# Mutating an antibody Fv against ErpA

The target is ErpA, a putative iron-sulfur cluster insertion protein from Cupriavidus metallidurans. The site spans several strands, with neighbouring loops and part of a helix, and mixes aromatic, polar and acidic side chains.

Target sequence: MNAVAEAPATEDVPAPFVFTDSAADKVKQLIEEEGNAELKLRVFVQGGGCSGFQYGFTFDEDVNEDDTTMVKNGVTLLIDSMSYQYLVGAEIDYKEDINGAQFVIKNPNASTTCGCGSSFSV

Starting antibody: VH: QVQLVQSGAEVKKPGASVKVSCKAFGYRIILFVVHWVRQAPGQGLEWVGWISPAFVITNYAQKFQGRVTMTRDTSISTAYMELSRLRSDDTAVYYCARFLVSKYKLDIWGQGTMVTVSS VL: DIQMTQSPSSVSASVGDRVTIACRASESVPTTLNWYQQRPGKAPQLLIYAASSLQSGVPSRFSGSGSGTDFTLTINSLQPEDFATYYCQQDVSLPLTFGGGTKLEIK

Every verdict on binding comes from a prediction, and the structures too are computed rather than measured. Numbering is sequential along each chain. Antibody residues are marked VH or VL, and all others are ErpA's. Each mutant is built on and compared with the baseline, the best design so far.

## VH I30S/V56N/Y104W

Problem: Is VH I30S/V56N/Y104W expected to increase affinity for ErpA?

Solution: Yes, an increase is expected, and this mutant becomes the baseline. In CDR-H3, VH Trp104 keeps tyrosine's contacts with target Asp80 and Met82, while its larger ring also reaches Phe44 and Gln46. In CDR-H1, VH Ser30 offers Glu34 a hydrogen bond in place of nonpolar contact. VH position 56 has no steady partner before or after. The three mutations share the credit.

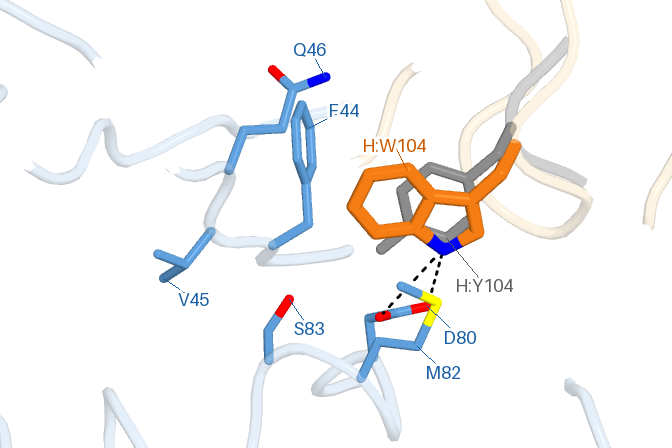
VH Y104W, with the old side chain gray, the new one orange, and target residues including Phe44, Gln46, Asp80 and Met82 blue. Only one of the repeated predictions is pictured each time, with dashes for its possible hydrogen bonds; only those that persist from model to model count as bonds in the text.

## VH L31Y/W104Y and VL V92F

Problem: Tighter or looser binding after VH L31Y/W104Y and VL V92F?

Solution: Looser, by prediction, so the baseline stays. VH Tyr104 retains only the hydrogen bond to target Asp80. VH Tyr31 bonds to Asn36 but loses leucine's backbone bonds to Thr58 and Phe59. In CDR-L3, VL Phe92 leaves Gly47 and Met82 for Gln46 and ErpA's N-terminus, perhaps a poor exchange because chain ends are often mobile.

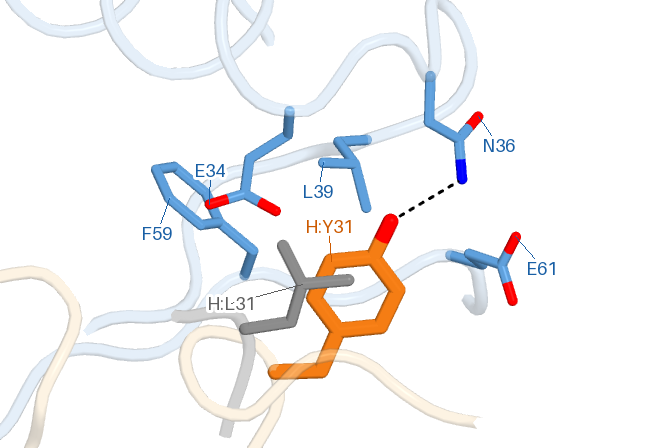
VH L31Y beside target Glu34, Asn36, Leu39 and Phe59.

## VH K103Y/W104R and VL D91E

Problem: What happens to binding when the antibody carries VH K103Y/W104R and VL D91E?

Solution: Predicted binding deteriorates, and the mutant is dropped. VH Arg104 forms a salt bridge with target Asp80, and VL Glu91 adds a hydrogen bond to Gln46. These polar gains may not repay the loss of aromatic contact with Phe44, of VH Lys103's bond to Asn64 and of VH Leu31's backbone bonds.

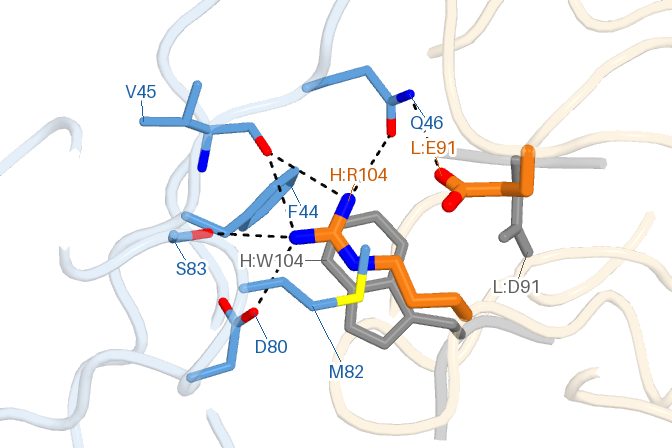
VH W104R and VL D91E near target Phe44, Gln46 and Asp80.

## VH L31Q and VL D91Y/V92R

Problem: Should VH L31Q and VL D91Y/V92R go into the affinity-maturation round?

Solution: They are optional; modelled binding seems unaffected, and the baseline stands. VH Gln31 keeps only target Leu39, though VH Ser30 takes over a backbone bond to Phe59, which may compensate. VL Tyr91 still holds Gln46 through its backbone, while VL Arg92 trades Gly47 and Met82 for a hydrogen bond to Tyr86.

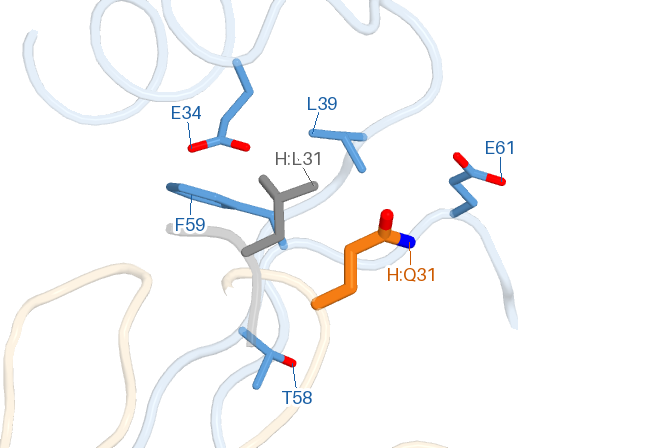
VH L31Q with target Glu34, Leu39, Thr58 and Phe59.

## VH F55W/N59S/S102D

Problem: Will ErpA be bound less tightly after VH F55W/N59S/S102D?

Solution: Yes, less tightly in the model, so none is kept. In CDR-H2, the bulkier VH Trp55 loses target Leu41, and the shorter VH Ser59 loses the hydrogen bond to Gln54. VH Asp102 brings a negative charge close to Asp60 and Asp62, where repulsion is likely.

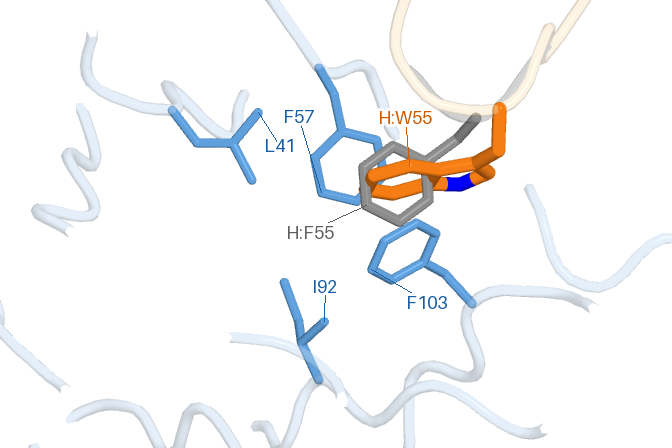
VH F55W among target Leu41, Phe57, Ile92 and Phe103.

## VH Y27R/P53S/W104H

Problem: Is VH Y27R/P53S/W104H expected to raise affinity?

Solution: No; a decrease is expected, and the baseline is retained. VH Arg27 turns a glancing contact with target Glu61 into a salt bridge. However, the smaller ring of VH His104 touches only Met82, and VH Ser53 gives up proline's contacts with Phe57 and Thr58. Lost packing plausibly outweighs the new charge pair.

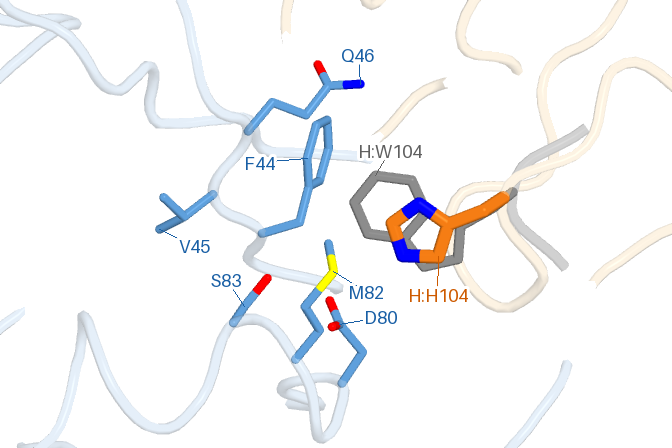
VH W104H facing target Phe44, Gln46, Asp80 and Met82.

## VH F32K/V33I/W104Y

Problem: Tighter or looser binding after VH F32K/V33I/W104Y?

Solution: Neither, really, according to the prediction, so the baseline holds. VH Lys32 donates a hydrogen bond to the backbone of target Phe59, whereas phenylalanine only grazes Thr58. That may offset the packing lost with VH Tyr104, which keeps just its Asp80 bond. VH Ile33 meets Phe44 as valine does.

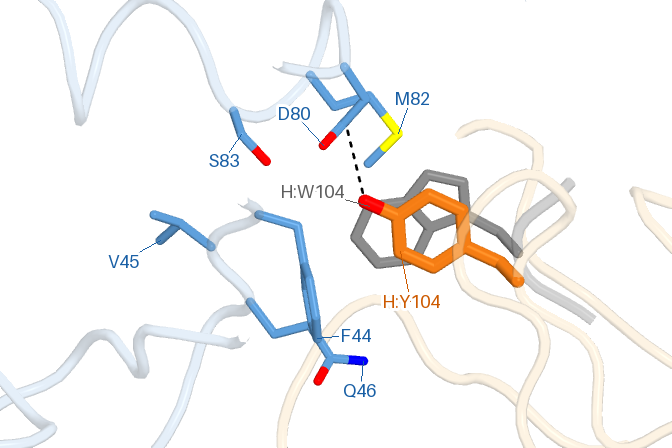
VH W104Y with target Phe44, Asp80 and Met82.

## VH L31R/W104Y and VL L94V

Problem: What happens to binding with VH L31R/W104Y and VL L94V?

Solution: Computed binding stays about level, and nothing is carried forward. VH Arg31 exchanges leucine's packing and backbone bonds for a salt bridge with target Glu61. VH Tyr104 holds Asp80 and Met82 but misses Phe44 and Gln46. VL Val94 shifts from Gln54 to Gly48. Gains and losses apparently balance.

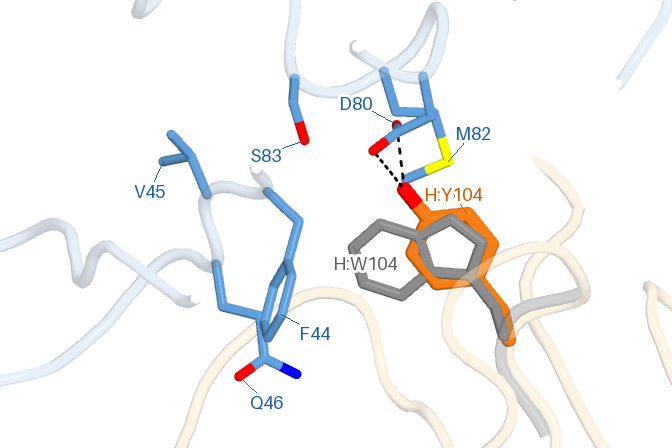
VH W104Y beside target Phe44, Gln46, Asp80 and Met82.

## VH R28Y/W50I/F55L

Problem: Should VH R28Y/W50I/F55L go into the affinity-maturation round?

Solution: No; the set seems to undermine predicted binding. VH Tyr28 cannot replace arginine's salt bridge with target Glu34. VH Ile50 loses tryptophan's contacts with Phe44 and Gln54, and VH Leu55 no longer reaches Leu41. The missing charge or either missing ring could be responsible.

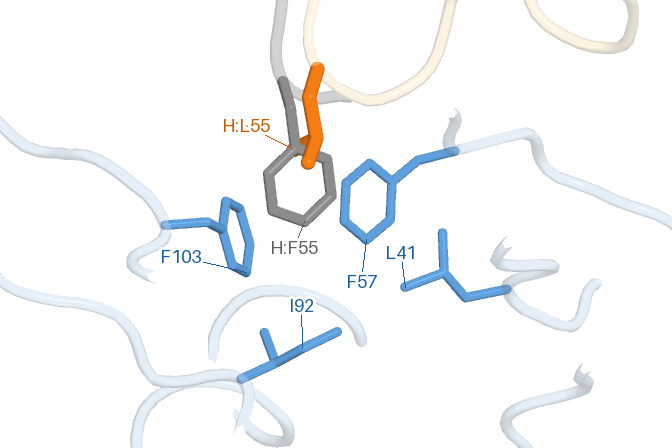
VH F55L among target Leu41, Phe57 and Phe103.

## VH S52G and VL T32L/L94V

Problem: Will ErpA be bound less tightly after VH S52G and VL T32L/L94V?

Solution: No, about equally tightly in the model, and the baseline remains. VH Gly52 lacks the hydroxyl that bonds to the backbone of target Phe57, so that bond appears dispensable here. VL Leu32 rests against Met82 as threonine does, and VL Val94 preserves the backbone bond to Gly47.

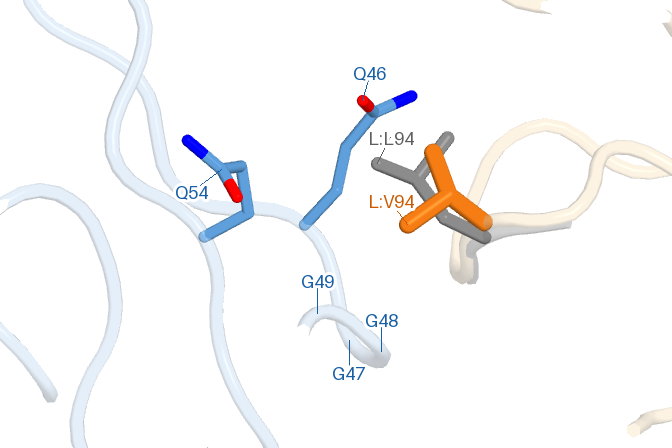
VL L94V near target Gln46, Gly47, Gly48 and Gln54.

## VH I57M/W104Y and VL V92I

Problem: Are VH I57M/W104Y and VL V92I expected to increase affinity?

Solution: No; a decrease is expected, and they are set aside. VH Met57 adds contact with target Tyr55, and VL Ile92 keeps valine's partners. VH Tyr104 loses Phe44, Gln46 and Met82. That may contribute, but this tyrosine also appears in level mutants, so the contacts do not fully explain the decline.

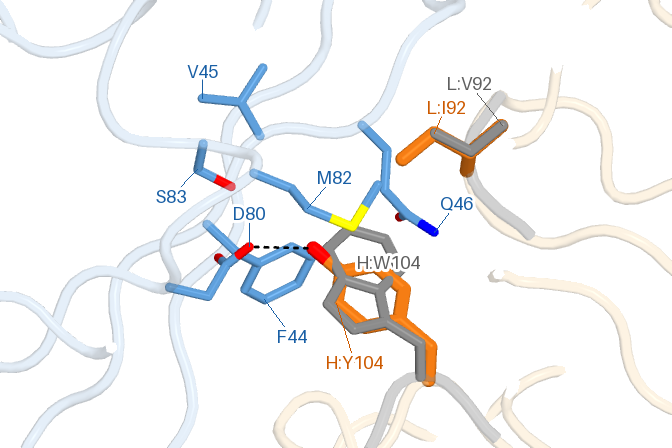
VH W104Y and VL V92I with target Phe44, Gln46, Asp80 and Met82.

## VH F32K and VL S93A

Problem: Tighter or looser binding after VH F32K and VL S93A?

Solution: Slightly tighter, by prediction, and both join the baseline. VH Lys32 again replaces a marginal contact with a hydrogen bond to the backbone of target Phe59, now with VH Trp104 present. VL Ala93 lies against Gly47 just as serine does. The lysine is the likelier contributor, though neither mutation is tested alone.

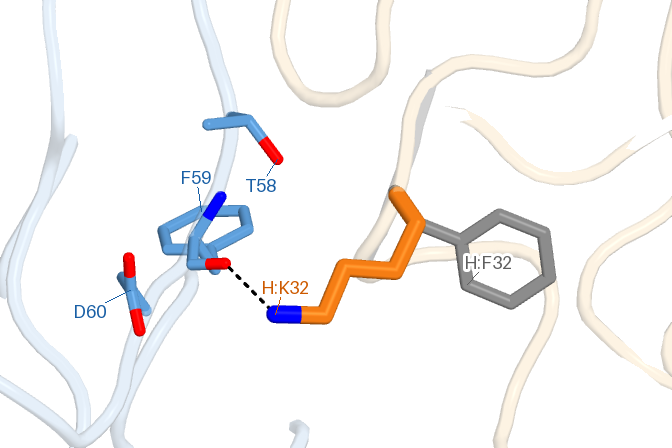
VH F32K beside target Thr58, Phe59 and Asp60.

## VH W104Y and VL L94I

Problem: What happens to binding when the antibody carries VH W104Y and VL L94I?

Solution: Binding is predicted to deteriorate, so neither is adopted. VH Tyr104 bonds to target Asp80 but loses Phe44 and Gln46. VL Ile94 keeps leucine's contacts and adds a backbone bond to Gly49. Meanwhile, Gln54 loses its contact with VH Trp50 and its hydrogen bond to VH Asn59, so the cost may extend beyond the mutated positions.

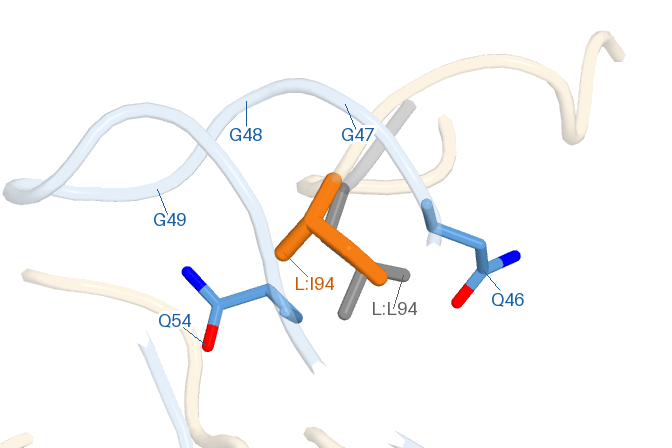
VL L94I near target Gln46, Gly47, Gly49 and Gln54.

## VH V101A and VL P30S/L94V

Problem: Should VH V101A and VL P30S/L94V enter the affinity-maturation round?

Solution: They are optional; computed binding seems unaffected, and the baseline is unchanged. The small VH Ala101 keeps target Phe44 but releases Arg42 and Thr58, while VL Ser30 loses Met82. New contacts from VH Phe99 to Phe44 and VH Ser102 to Arg42 may compensate. VL Val94 again swaps Gln54 for Gly48.

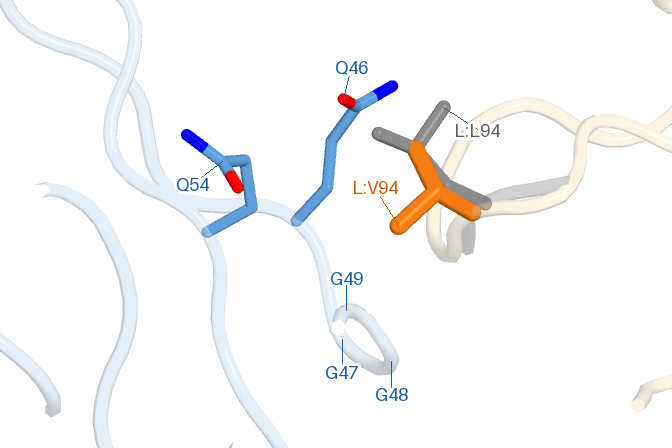
VL L94V alongside target Gln46, Gly47, Gly48 and Gln54.

## VH S30K/P53R

Problem: Will ErpA be bound less tightly after VH S30K/P53R?

Solution: Yes, less tightly by prediction, so the baseline stays. VH Lys30 converts serine's hydrogen bond with target Glu34 into a salt bridge, but VH Arg53 finds no steady partner. VH Leu31 and VH Lys32 both lose their bonds to the Phe59 backbone, suggesting that the long, charged replacements unsettle the loops.

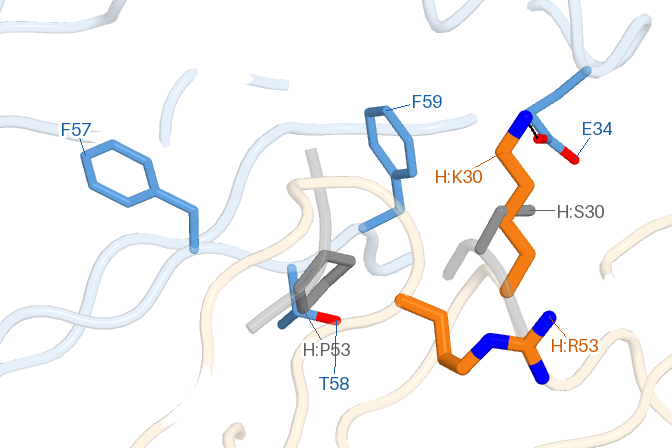
VH S30K/P53R with target Glu34, Phe57, Thr58 and Phe59.

## VH L31Y/V101A/K103H

Problem: Is VH L31Y/V101A/K103H expected to increase affinity?

Solution: Yes, a slight increase is expected, making this the baseline. VH Tyr31 adds a hydrogen bond to target Asn36 and, unlike in the earlier L31Y mutant, preserves the backbone bonds to Thr58 and Phe59. Its value may therefore depend on the accompanying mutations. VH Ala101 loses Thr58 but retains Arg42 and Phe44, and VH His103, like lysine, only brushes Asn64.

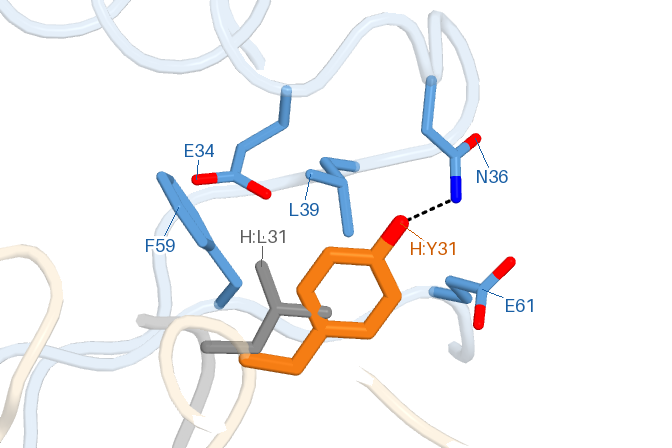
VH L31Y among target Glu34, Asn36, Leu39 and Phe59.

## VH S30R/I57F/A101I

Problem: Tighter or looser binding after VH S30R/I57F/A101I?

Solution: Looser in the model, and the mutant is discarded. VH Arg30 gains a salt bridge to target Glu34 while VH Arg28 loses its own, perhaps through competition. The new ring at VH position 57 leaves target Phe57 for Tyr55, Gly56 and Phe120. VH Ile101 adds bulk without new partners, and VH Lys32 loses its Phe59 bond.

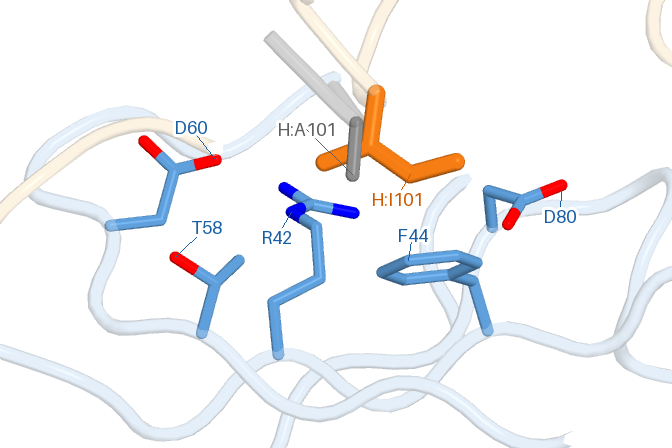
VH A101I near target Arg42, Phe44 and Thr58.

## The resulting antibody

The best design overall carries VH I30S/L31Y/F32K/V56N/V101A/K103H/Y104W and VL S93A. Its predicted binding is far better than that of the starting antibody, and its interface is modelled with confidence.

Final sequence: VH: QVQLVQSGAEVKKPGASVKVSCKAFGYRISYKVVHWVRQAPGQGLEWVGWISPAFNITNYAQKFQGRVTMTRDTSISTAYMELSRLRSDDTAVYYCARFLASHWKLDIWGQGTMVTVSS VL: DIQMTQSPSSVSASVGDRVTIACRASESVPTTLNWYQQRPGKAPQLLIYAASSLQSGVPSRFSGSGSGTDFTLTINSLQPEDFATYYCQQDVALPLTFGGGTKLEIK

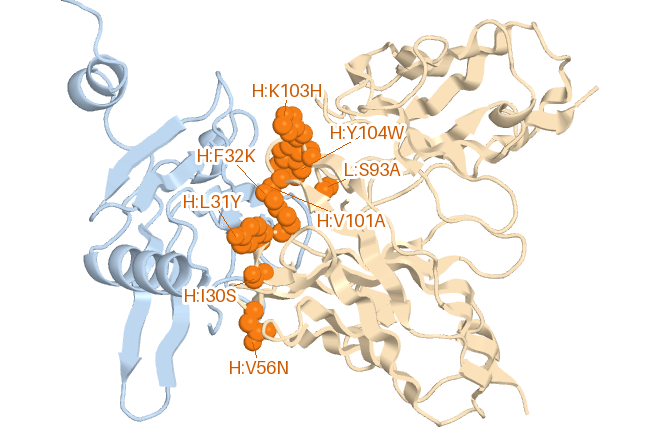
The whole final complex, with ErpA pale blue, the antibody pale orange and side chains that differ from the start as orange spheres.

## What ErpA wants from a binder

Because the mutations come in groups, preferences at single positions are inferences. The predictions favor tryptophan at VH 104, broad enough to span target Phe44, Gln46 and Met82 while donating a hydrogen bond to Asp80. They also favor keeping VH Trp50 against Phe44, and VH Phe55 and VH Ile57 at the hydrophobic patch around target Phe57. Alanine suffices at VH 101.

In CDR-H1, the favored chemistry is polar. VH Arg28 and VH Ser30 share target Glu34, VH Tyr31 reaches Asn36, and VH Lys32 bonds to the Phe59 backbone while pairing with Asp60. CDR-L3 holds Gln46 and Gly47 largely through its backbone, which may explain why it tolerates several side-chain changes.

The predictions disfavor combinations that put long basic residues at VH 30, replace VH Pro53, VH Phe55 or VH Ile57, or bring an acid at VH 102 near target Asp60 and Asp62. No mutant that gives up VH Trp104 improves on its baseline, and neither does one that introduces an arginine salt bridge at the expense of existing packing or backbone bonds.